Mutating a nanobody against UPF0102 protein NCTC11468_03235 from Tatumella

Target sequence: MESVFSGTDRSGTTDRTLIGKGYEWRARHFLQQAGLQWVASNVRYPYGEIDLIMRDICGWVFVEVRFRKNDRFGGALASITRDKKRRLLRAAAAWLAARQQSFATDCCRFDIIAVTGNDVQWIQNAFDTEM

Starting nanobody (numbered sequentially, not by an antibody scheme): QVQLQESGGGLVQPGGSLRLSCIASGRTYGILQMGWFRQVPGKERTFVSGIYLPIDYTYYVNSVKGRFTISRDRAKNTVYLQMNSLKPEDTAVYYCAALSITSPDLYWGQGTQVTVSS

Computed backbone of the complex, before any changes:
């Protein structure tokens, strides 16, 4: 029996990618319900990426979405690795530069949305722009 | 499509208080946030305080925390800025702003002058 037709997903999307998109949509929905305007999702560069870009009245909100199926001890979900922070900062700087803006000229902040099971934790101003 | 009208500015001595008001009218459906900015002549407009209307969450720039309070009256479509313990560096034109789900640009009021001087 051939498995070729079932062995390759025609979308090219892995299971982890689909799970990630589900959590990103939940994070977007949560922020929109709180009163933030959605701007963009999944902004990618060779040197970094941004899960969500939202707008509040002050300025740009760059959002990192973290997720787990269940809650495990520790604050790792609510924090971000140094490498991930660096990649996000580079992507945000590039995104701003394409709009003739910078961290120095425009109000912006970095938030984390941590999704654990059905719970959403919103950490505003999770880190600053210093690398 | 949204009009914002500020009031309540004026001249006050250091340590004094003022309450600014901003009434929203027109197509107010879809307003997500309202807030206050201020501008000193020759400088760019800077953020002061905002409120996420759906959840009544308030936030402030560090220089005004503890002195300024943003609040809203849902029935009157009005946002307030209570400014206490005013300092000369708070002197500026204060602008009301609104963020709507329907526009990428902020809506602005005409501004109201606040002057803190002896």

All structures and changes in binding described here are computed predictions, not measurements.

Step 1. Problem: Binder L32 in CDR1 packs against target G35 and Q37, binder G35 grazes target I57, and P54 in CDR2 rests on target A34 and G35. L to Q at position 32, G to M at 35 and P to V at 54: keep or toss? Solution: Toss; predicted binding worsens sharply. No reliable pose emerges. Methionine may crowd a site that glycine leaves open, though any of the three could be responsible.

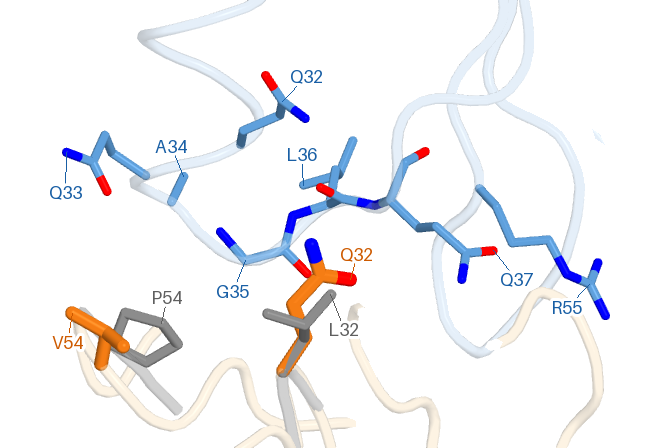
Positions 32 and 54 overlaid on the earlier pose near target A34, G35 and Q37, with old side chains gray, new ones orange and target residues blue. The close-ups each come from a single predicted structure, whose polar contacts are dashed; the description keeps to bonds found in a majority of the models.

Step 2. Problem: Binder I55 in CDR2 packs on target A34, in a helix, and I101 in CDR3 brushes target Q37. Would you expect I to L at position 55 and I to D at 101 to help engagement? Solution: No, they are predicted to hinder it. L55 reaches target Q33 and A34, D101 still brushes Q37, and binder Y57 gains target A34 and W122. However, binder S103 loses its backbone hydrogen bond to Q37, which may outweigh the added packing.

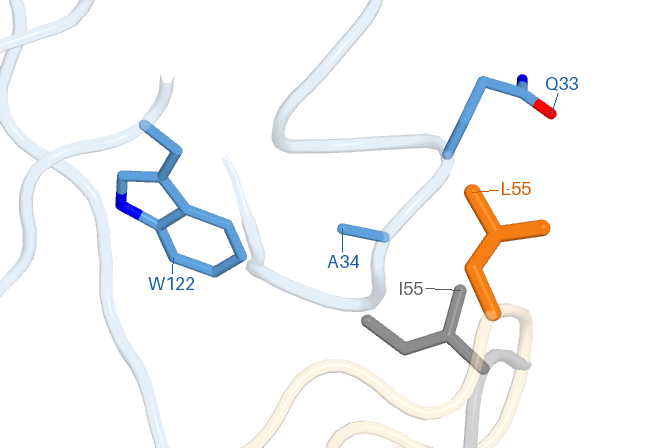
I to L at position 55, with target Q33, A34 and W122.

Step 3. Problem: Binder Y57 packs on target Q124, L99 lies against target Q37, R55 and D56, and P104 skims Q37 and R55. Imagine Y to L at position 57, L to N at 99 and P to Q at 104. How would affinity compare with the running best? Solution: Predicted affinity is far lower, with no dependable pose. Polar asparagine plausibly makes a poor substitute for leucine against these target strands, but its effect is not isolated.

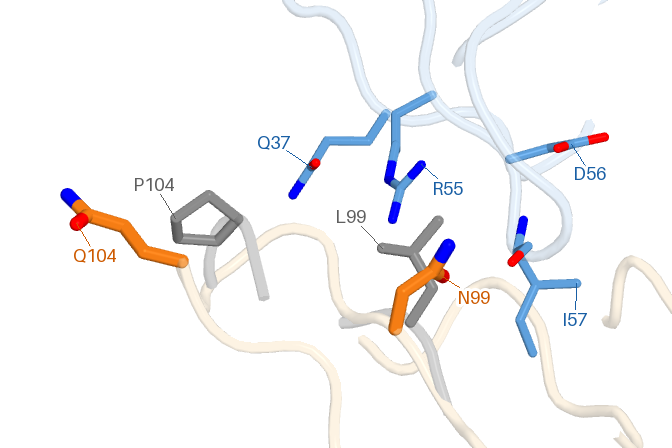
Positions 99 and 104 overlaid on the earlier pose, with target Q37, R55 and D56.

Step 4. Problem: Binder L32 packs on target G35 and Q37, Y57 meets target Q124, and S103 makes a backbone hydrogen bond to Q37. Do L to T at position 32, Y to S at 57 and S to R at 103 leave binding unchanged? Solution: No, predicted binding goes down. The pose shifts, T32 and R103 only graze Q37, and S57 has no steady partner. Binder P104 gains target V39, R55 and W60, but binder Y52 loses target L36 and D56. Weakened holds on Q37 and D56 are a likely cost.

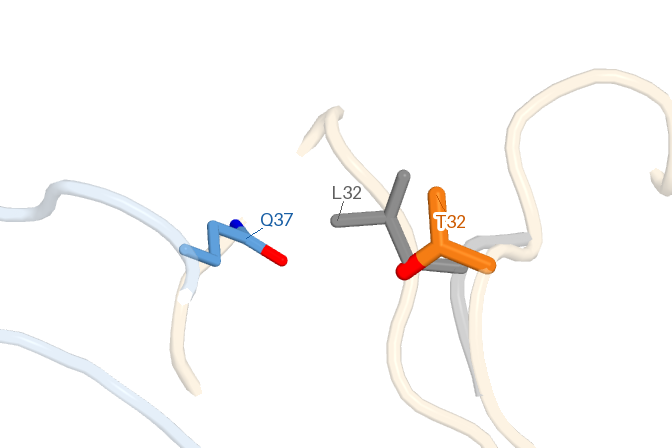
L to T at position 32 beside target Q37, with the old binder overlaid on the new pose.

Step 5. Problem: Binder P54 sits on target A34 and G35, while I101 lightly touches target Q37. P to A at position 54 and I to D at 101: keep or toss? Solution: Either; predicted binding is about the same, and the starting design remains the running best. A54 skims target Q33 and A34, and D101 skims Q37. Binder Y52 and L99 lose packing on target D56 and Q37, respectively. Both mutated sites seem peripheral.

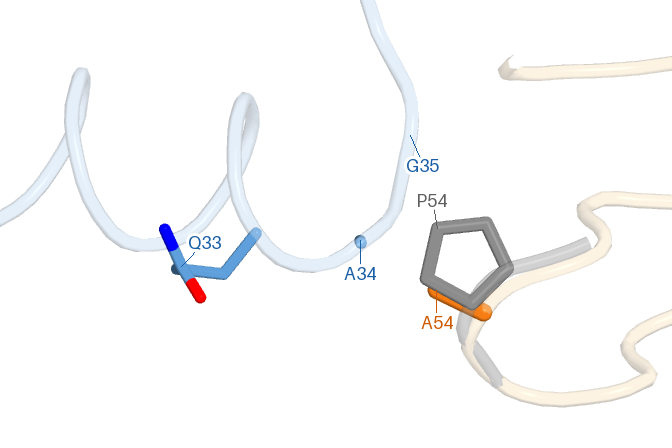
P to A at position 54, with target Q33, A34 and G35.

Step 6. Problem: Binder Y52 in CDR2 packs on target L36, D56 and W122 and hydrogen-bonds to D56 and R109. Binder I55 meets target A34, and A97 meets target I57. Should Y to Q at position 52, I to F at 55 and A to N at 97 help engagement? Solution: No, they should hinder it severely, as no credible pose is predicted. Glutamine gives up the ring's packing, and asparagine puts a polar group beside nonpolar I57; either could matter.

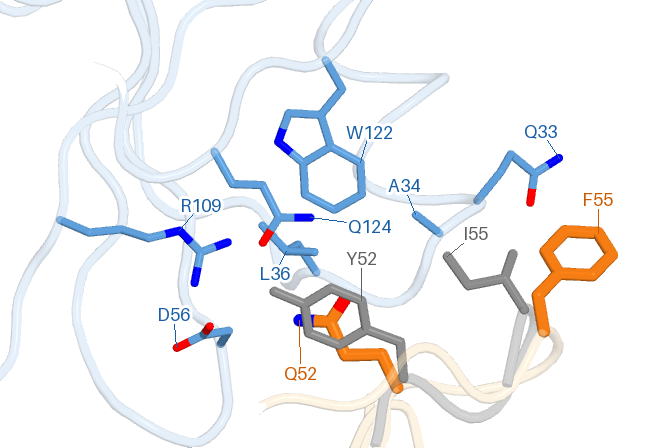
Positions 52 and 55 overlaid on the earlier pose, with target A34, L36, D56 and R109.

Step 7. Problem: Binder Y59 in CDR2 hydrogen-bonds to target D56, and L99 packs on target Q37, R55 and D56. Imagine Y to W at position 59 and L to V at 99. How would affinity compare? Solution: It is predicted to be much lower, and the pose is uncertain. Valine may be too short to replace leucine, or tryptophan too bulky for its site.

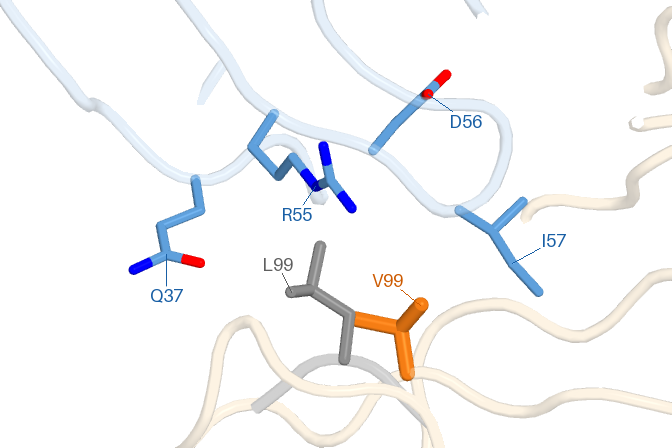
L to V at position 99, with target Q37, R55, D56 and I57.

Step 8. Problem: Binder G35 grazes target I57, L99 packs on target Q37, R55 and D56, and S103 bonds to Q37 through the backbone. Do G to R at position 35, L to M at 99 and S to W at 103 leave binding unchanged? Solution: No, predicted binding drops steeply, without a trustworthy pose. Two small residues become very large, so crowding is plausible even if methionine is tolerable.

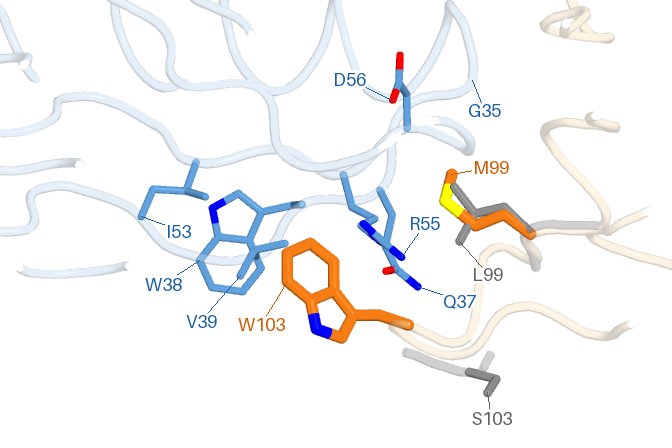
Positions 99 and 103 overlaid on the earlier pose, with target Q37, V39, R55 and D56.

Step 9. Problem: Binder Y52 packs on target L36, D56 and W122 and hydrogen-bonds to D56 and R109. P54 rests on target A34 and G35, and I101 brushes target Q37. Y to R at position 52, P to A at 54 and I to D at 101: keep or toss? Solution: Keep; predicted binding improves, making this the running best. R52 forms a salt bridge with D56, despite the like charge of R109 nearby. A54 has no steady contact, D101 gains a backbone hydrogen bond to Q37, and binder P104 engages target R55 and W60. Binder L32 and L99 lose some packing. The other two mutations were neutral together in step 5, so arginine appears decisive, probably through charge pairing.

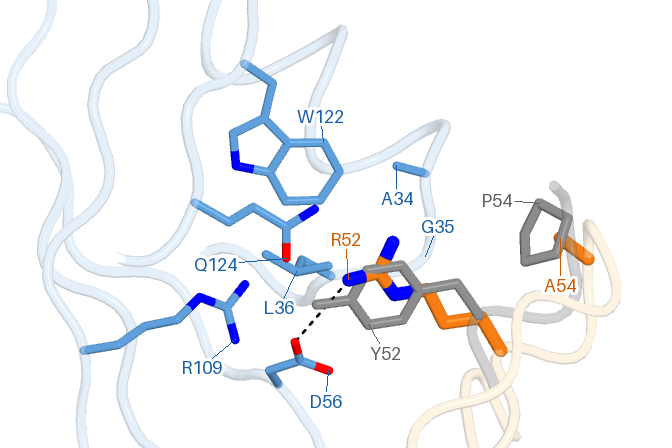
Y to R at position 52 and P to A at 54, with target A34, L36, D56 and R109.

Step 10. Problem: Binder R52 pairs with target D56, Y59 hydrogen-bonds to D56 and packs on target C58, and L106 in CDR3 lies on target R55 and I57. Would you expect R to V at position 52, Y to K at 59 and L to E at 106 to help engagement? Solution: No, a large loss is predicted, with no reliable pose. Valine cannot form the salt bridge, and glutamate brings charge against I57, both plausible penalties.

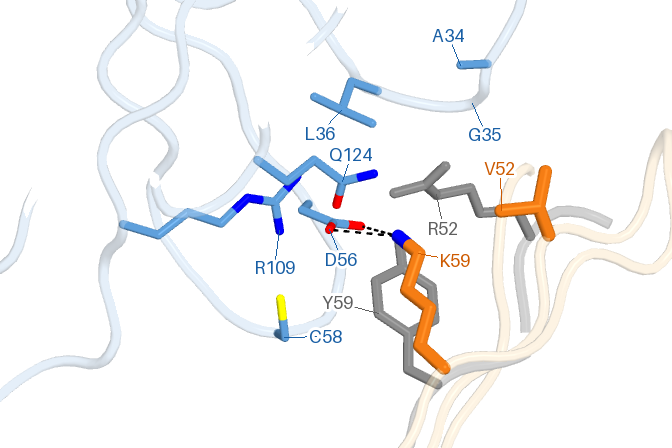
R to V at position 52 and Y to K at 59, with target D56, C58 and R109.

Step 11. Problem: Binder M34 in CDR1 just reaches target I57, and I55 now only skims target Q33 and A34. Imagine M to S at position 34 and I to W at 55. How would affinity compare? Solution: Predicted affinity is comparable, and the running best stands. S34 still grazes I57, and W55 brushes target Q33. Such marginal contacts probably explain the tolerance of large changes in size.

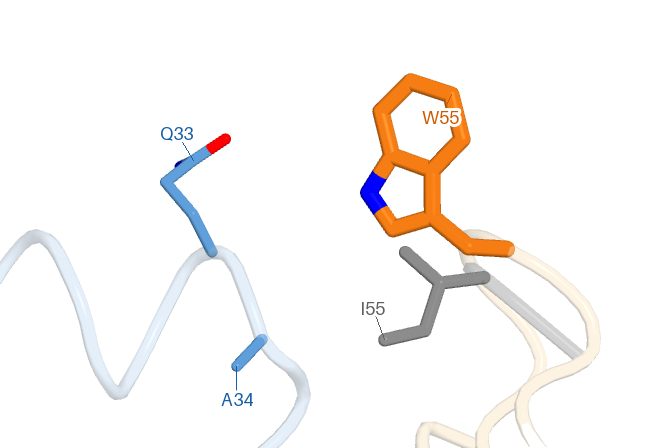
I to W at position 55, with target Q33 and A34.

Step 12. Problem: Binder I55 skims target Q33 and A34, Y59 bonds to target D56 and packs on C58, and S103 has a backbone hydrogen bond to target Q37. Do I to L at position 55, Y to L at 59 and S to T at 103 leave binding unchanged? Solution: No, predicted binding goes up, and all three join the running best. T103 keeps the bond, L55 brushes target Q33, and L59 only grazes target D56 and I57. The contacts do not explain the gain, but the tyrosine's hydrogen bond seems dispensable with R52 present.

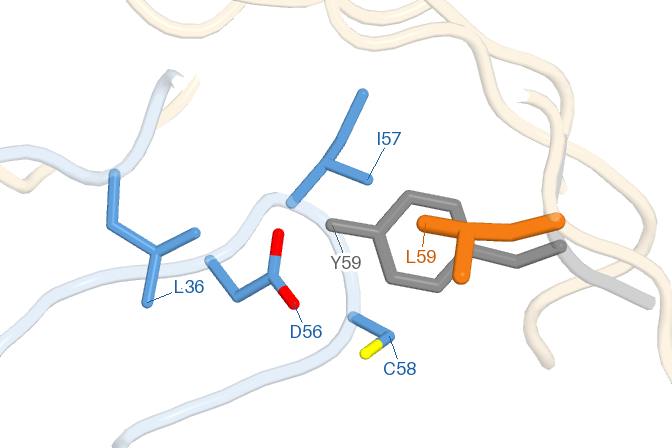
Y to L at position 59, with target L36, D56, I57 and C58.

Step 13. Problem: Binder Q33 in CDR1 hydrogen-bonds to target D56 and the backbone of target G35 and I57, also packing on D56 and I57. T102 brushes target Q37, while P104 packs on target R55 and W60 and makes a backbone hydrogen bond to R55. Q to K at position 33, T to L at 102 and P to H at 104: keep or toss? Solution: Toss; predicted binding is far worse, and no convincing pose remains. Lysine cannot both donate and accept hydrogen bonds as glutamine does, and losing proline may loosen CDR3.

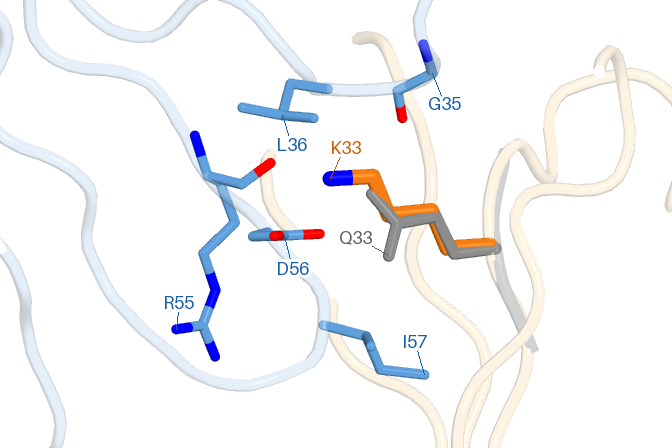
Q to K at position 33 overlaid on the earlier pose, with target G35, D56 and I57.

Step 14. Problem: Binder Y57 now has no steady target contact, and S100 in CDR3 makes a backbone hydrogen bond to target Q37. Would you expect Y to S at position 57 and S to T at 100 to help engagement? Solution: Yes, they are predicted to help, and both enter the running best. S57 grazes target A34, and T100 keeps the bond. The contacts hardly change, though branched threonine might steady the loop. S57 also appeared in the losing step 4, so its own contribution is unclear.

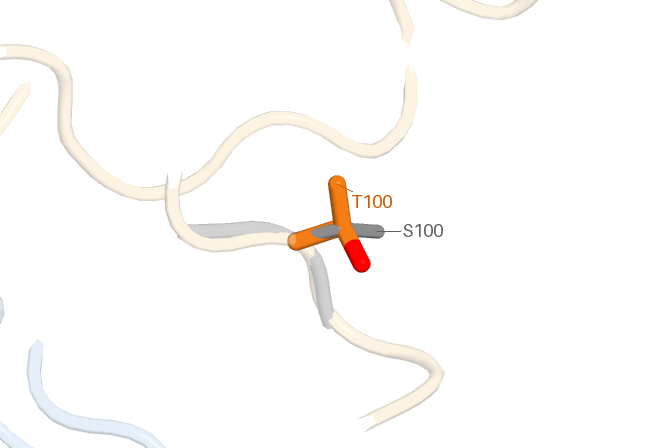
S to T at position 100, with no target residue close enough to be drawn.

Step 15. Problem: Binder G35 and D101 make only glancing contact with target I57 and Q37, respectively. Imagine G to Y at position 35 and D to Y at 101. How would affinity compare? Solution: Far lower affinity is predicted, with no dependable pose. As with methionine and arginine earlier, there may be no room for a side chain at 35, so light contact need not mean free space.

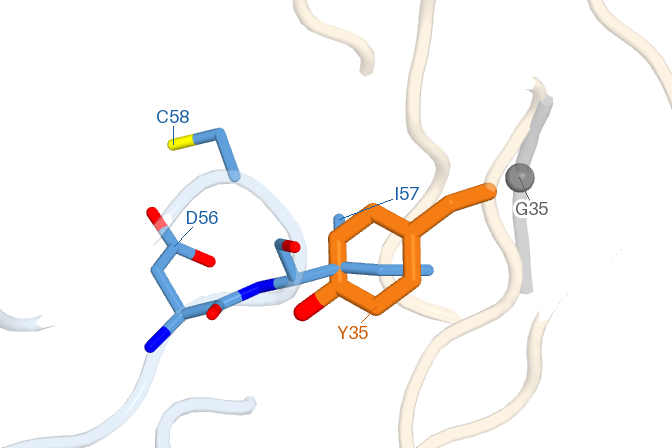
G to Y at position 35 overlaid on the earlier pose, with target D56, I57 and C58.

Step 16. Problem: Binder L32 packs on target Q37, T102 brushes it, and L106 rests on target R55 and I57. Do L to I at position 32, T to I at 102 and L to F at 106 leave binding unchanged? Solution: No, predicted binding goes down. Each new residue keeps its predecessor's partners, so the contacts offer no explanation; a subtly poorer fit is possible.

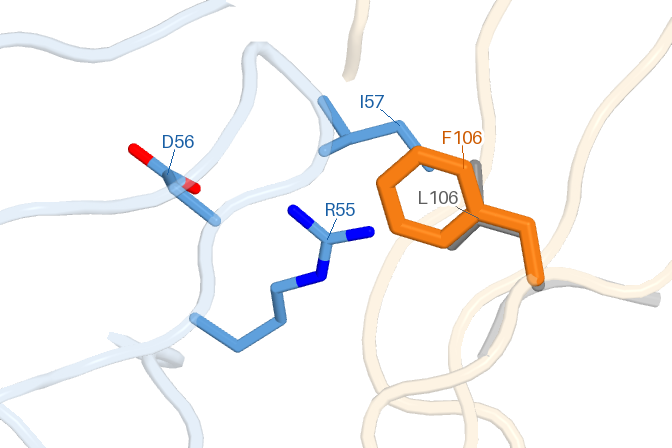
L to F at position 106, with target R55, D56 and I57.

Step 17. Problem: Binder G35 grazes target I57, T103 bonds to target Q37 through the backbone, and P104 engages target R55 and W60. G to D at position 35, T to D at 103 and P to L at 104: keep or toss? Solution: Toss; predicted binding falls heavily, and no reliable pose is found. Aspartate at 35 would put charge near nonpolar I57, and leucine lacks proline's rigidity, but neither effect is isolated.

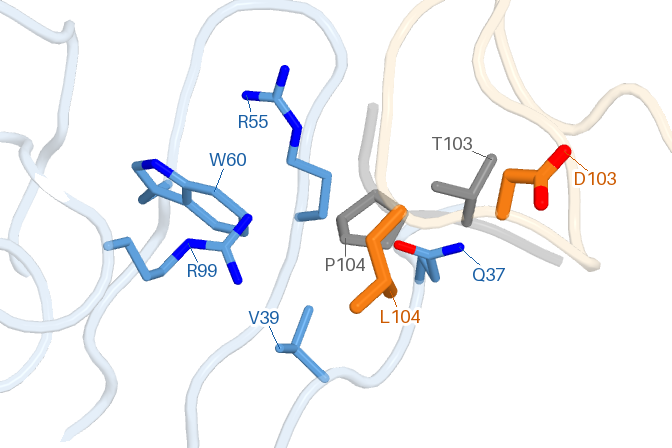
Positions 103 and 104 overlaid on the earlier pose, with target Q37, R55 and W60.

The best design overall comes from step 14 and carries the mutations of steps 9, 12 and 14. It has a confidently modelled interface and is predicted to bind far better than the start.

Final sequence: QVQLQESGGGLVQPGGSLRLSCIASGRTYGILQMGWFRQVPGKERTFVSGIRLALDSTLYVNSVKGRFTISRDRAKNTVYLQMNSLKPEDTAVYYCAALTDTTPDLYWGQGTQVTVSS

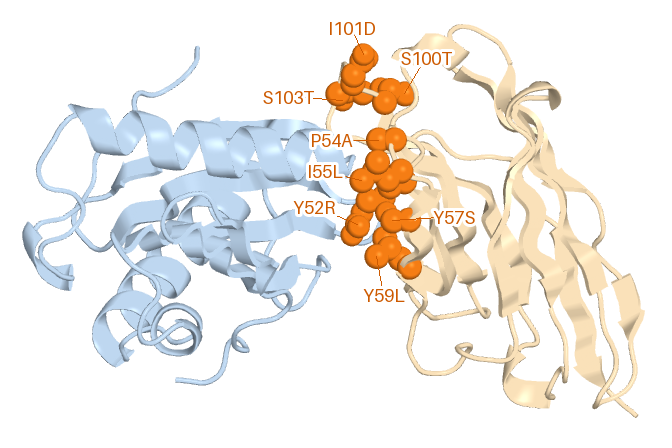
The whole final complex, with the target pale blue, the binder pale orange and side chains that differ from the start as orange spheres.

The predictions favor a binder centred on target Q37 and the stretch from R55 to C58. Target D56 is best met by a positive charge from binder R52, with binder Q33 hydrogen-bonding to it and to the neighbouring target backbone. The loop residue I57 suits nonpolar partners: binder framework residues F37 and F47, and L106. Binder L32 and L99 pack on target Q37, small T100 and T103 accompany backbone hydrogen bonds to it, and P104 lies on target R55 and W60. Binder positions 54, 55 and 57 appear more permissive.

The predictions argue against replacing binder G35, L99 or P104, removing the charge at 52, or putting a bulky residue at 103. Every such variant fared worse, although each carried other mutations, so these remain inferences.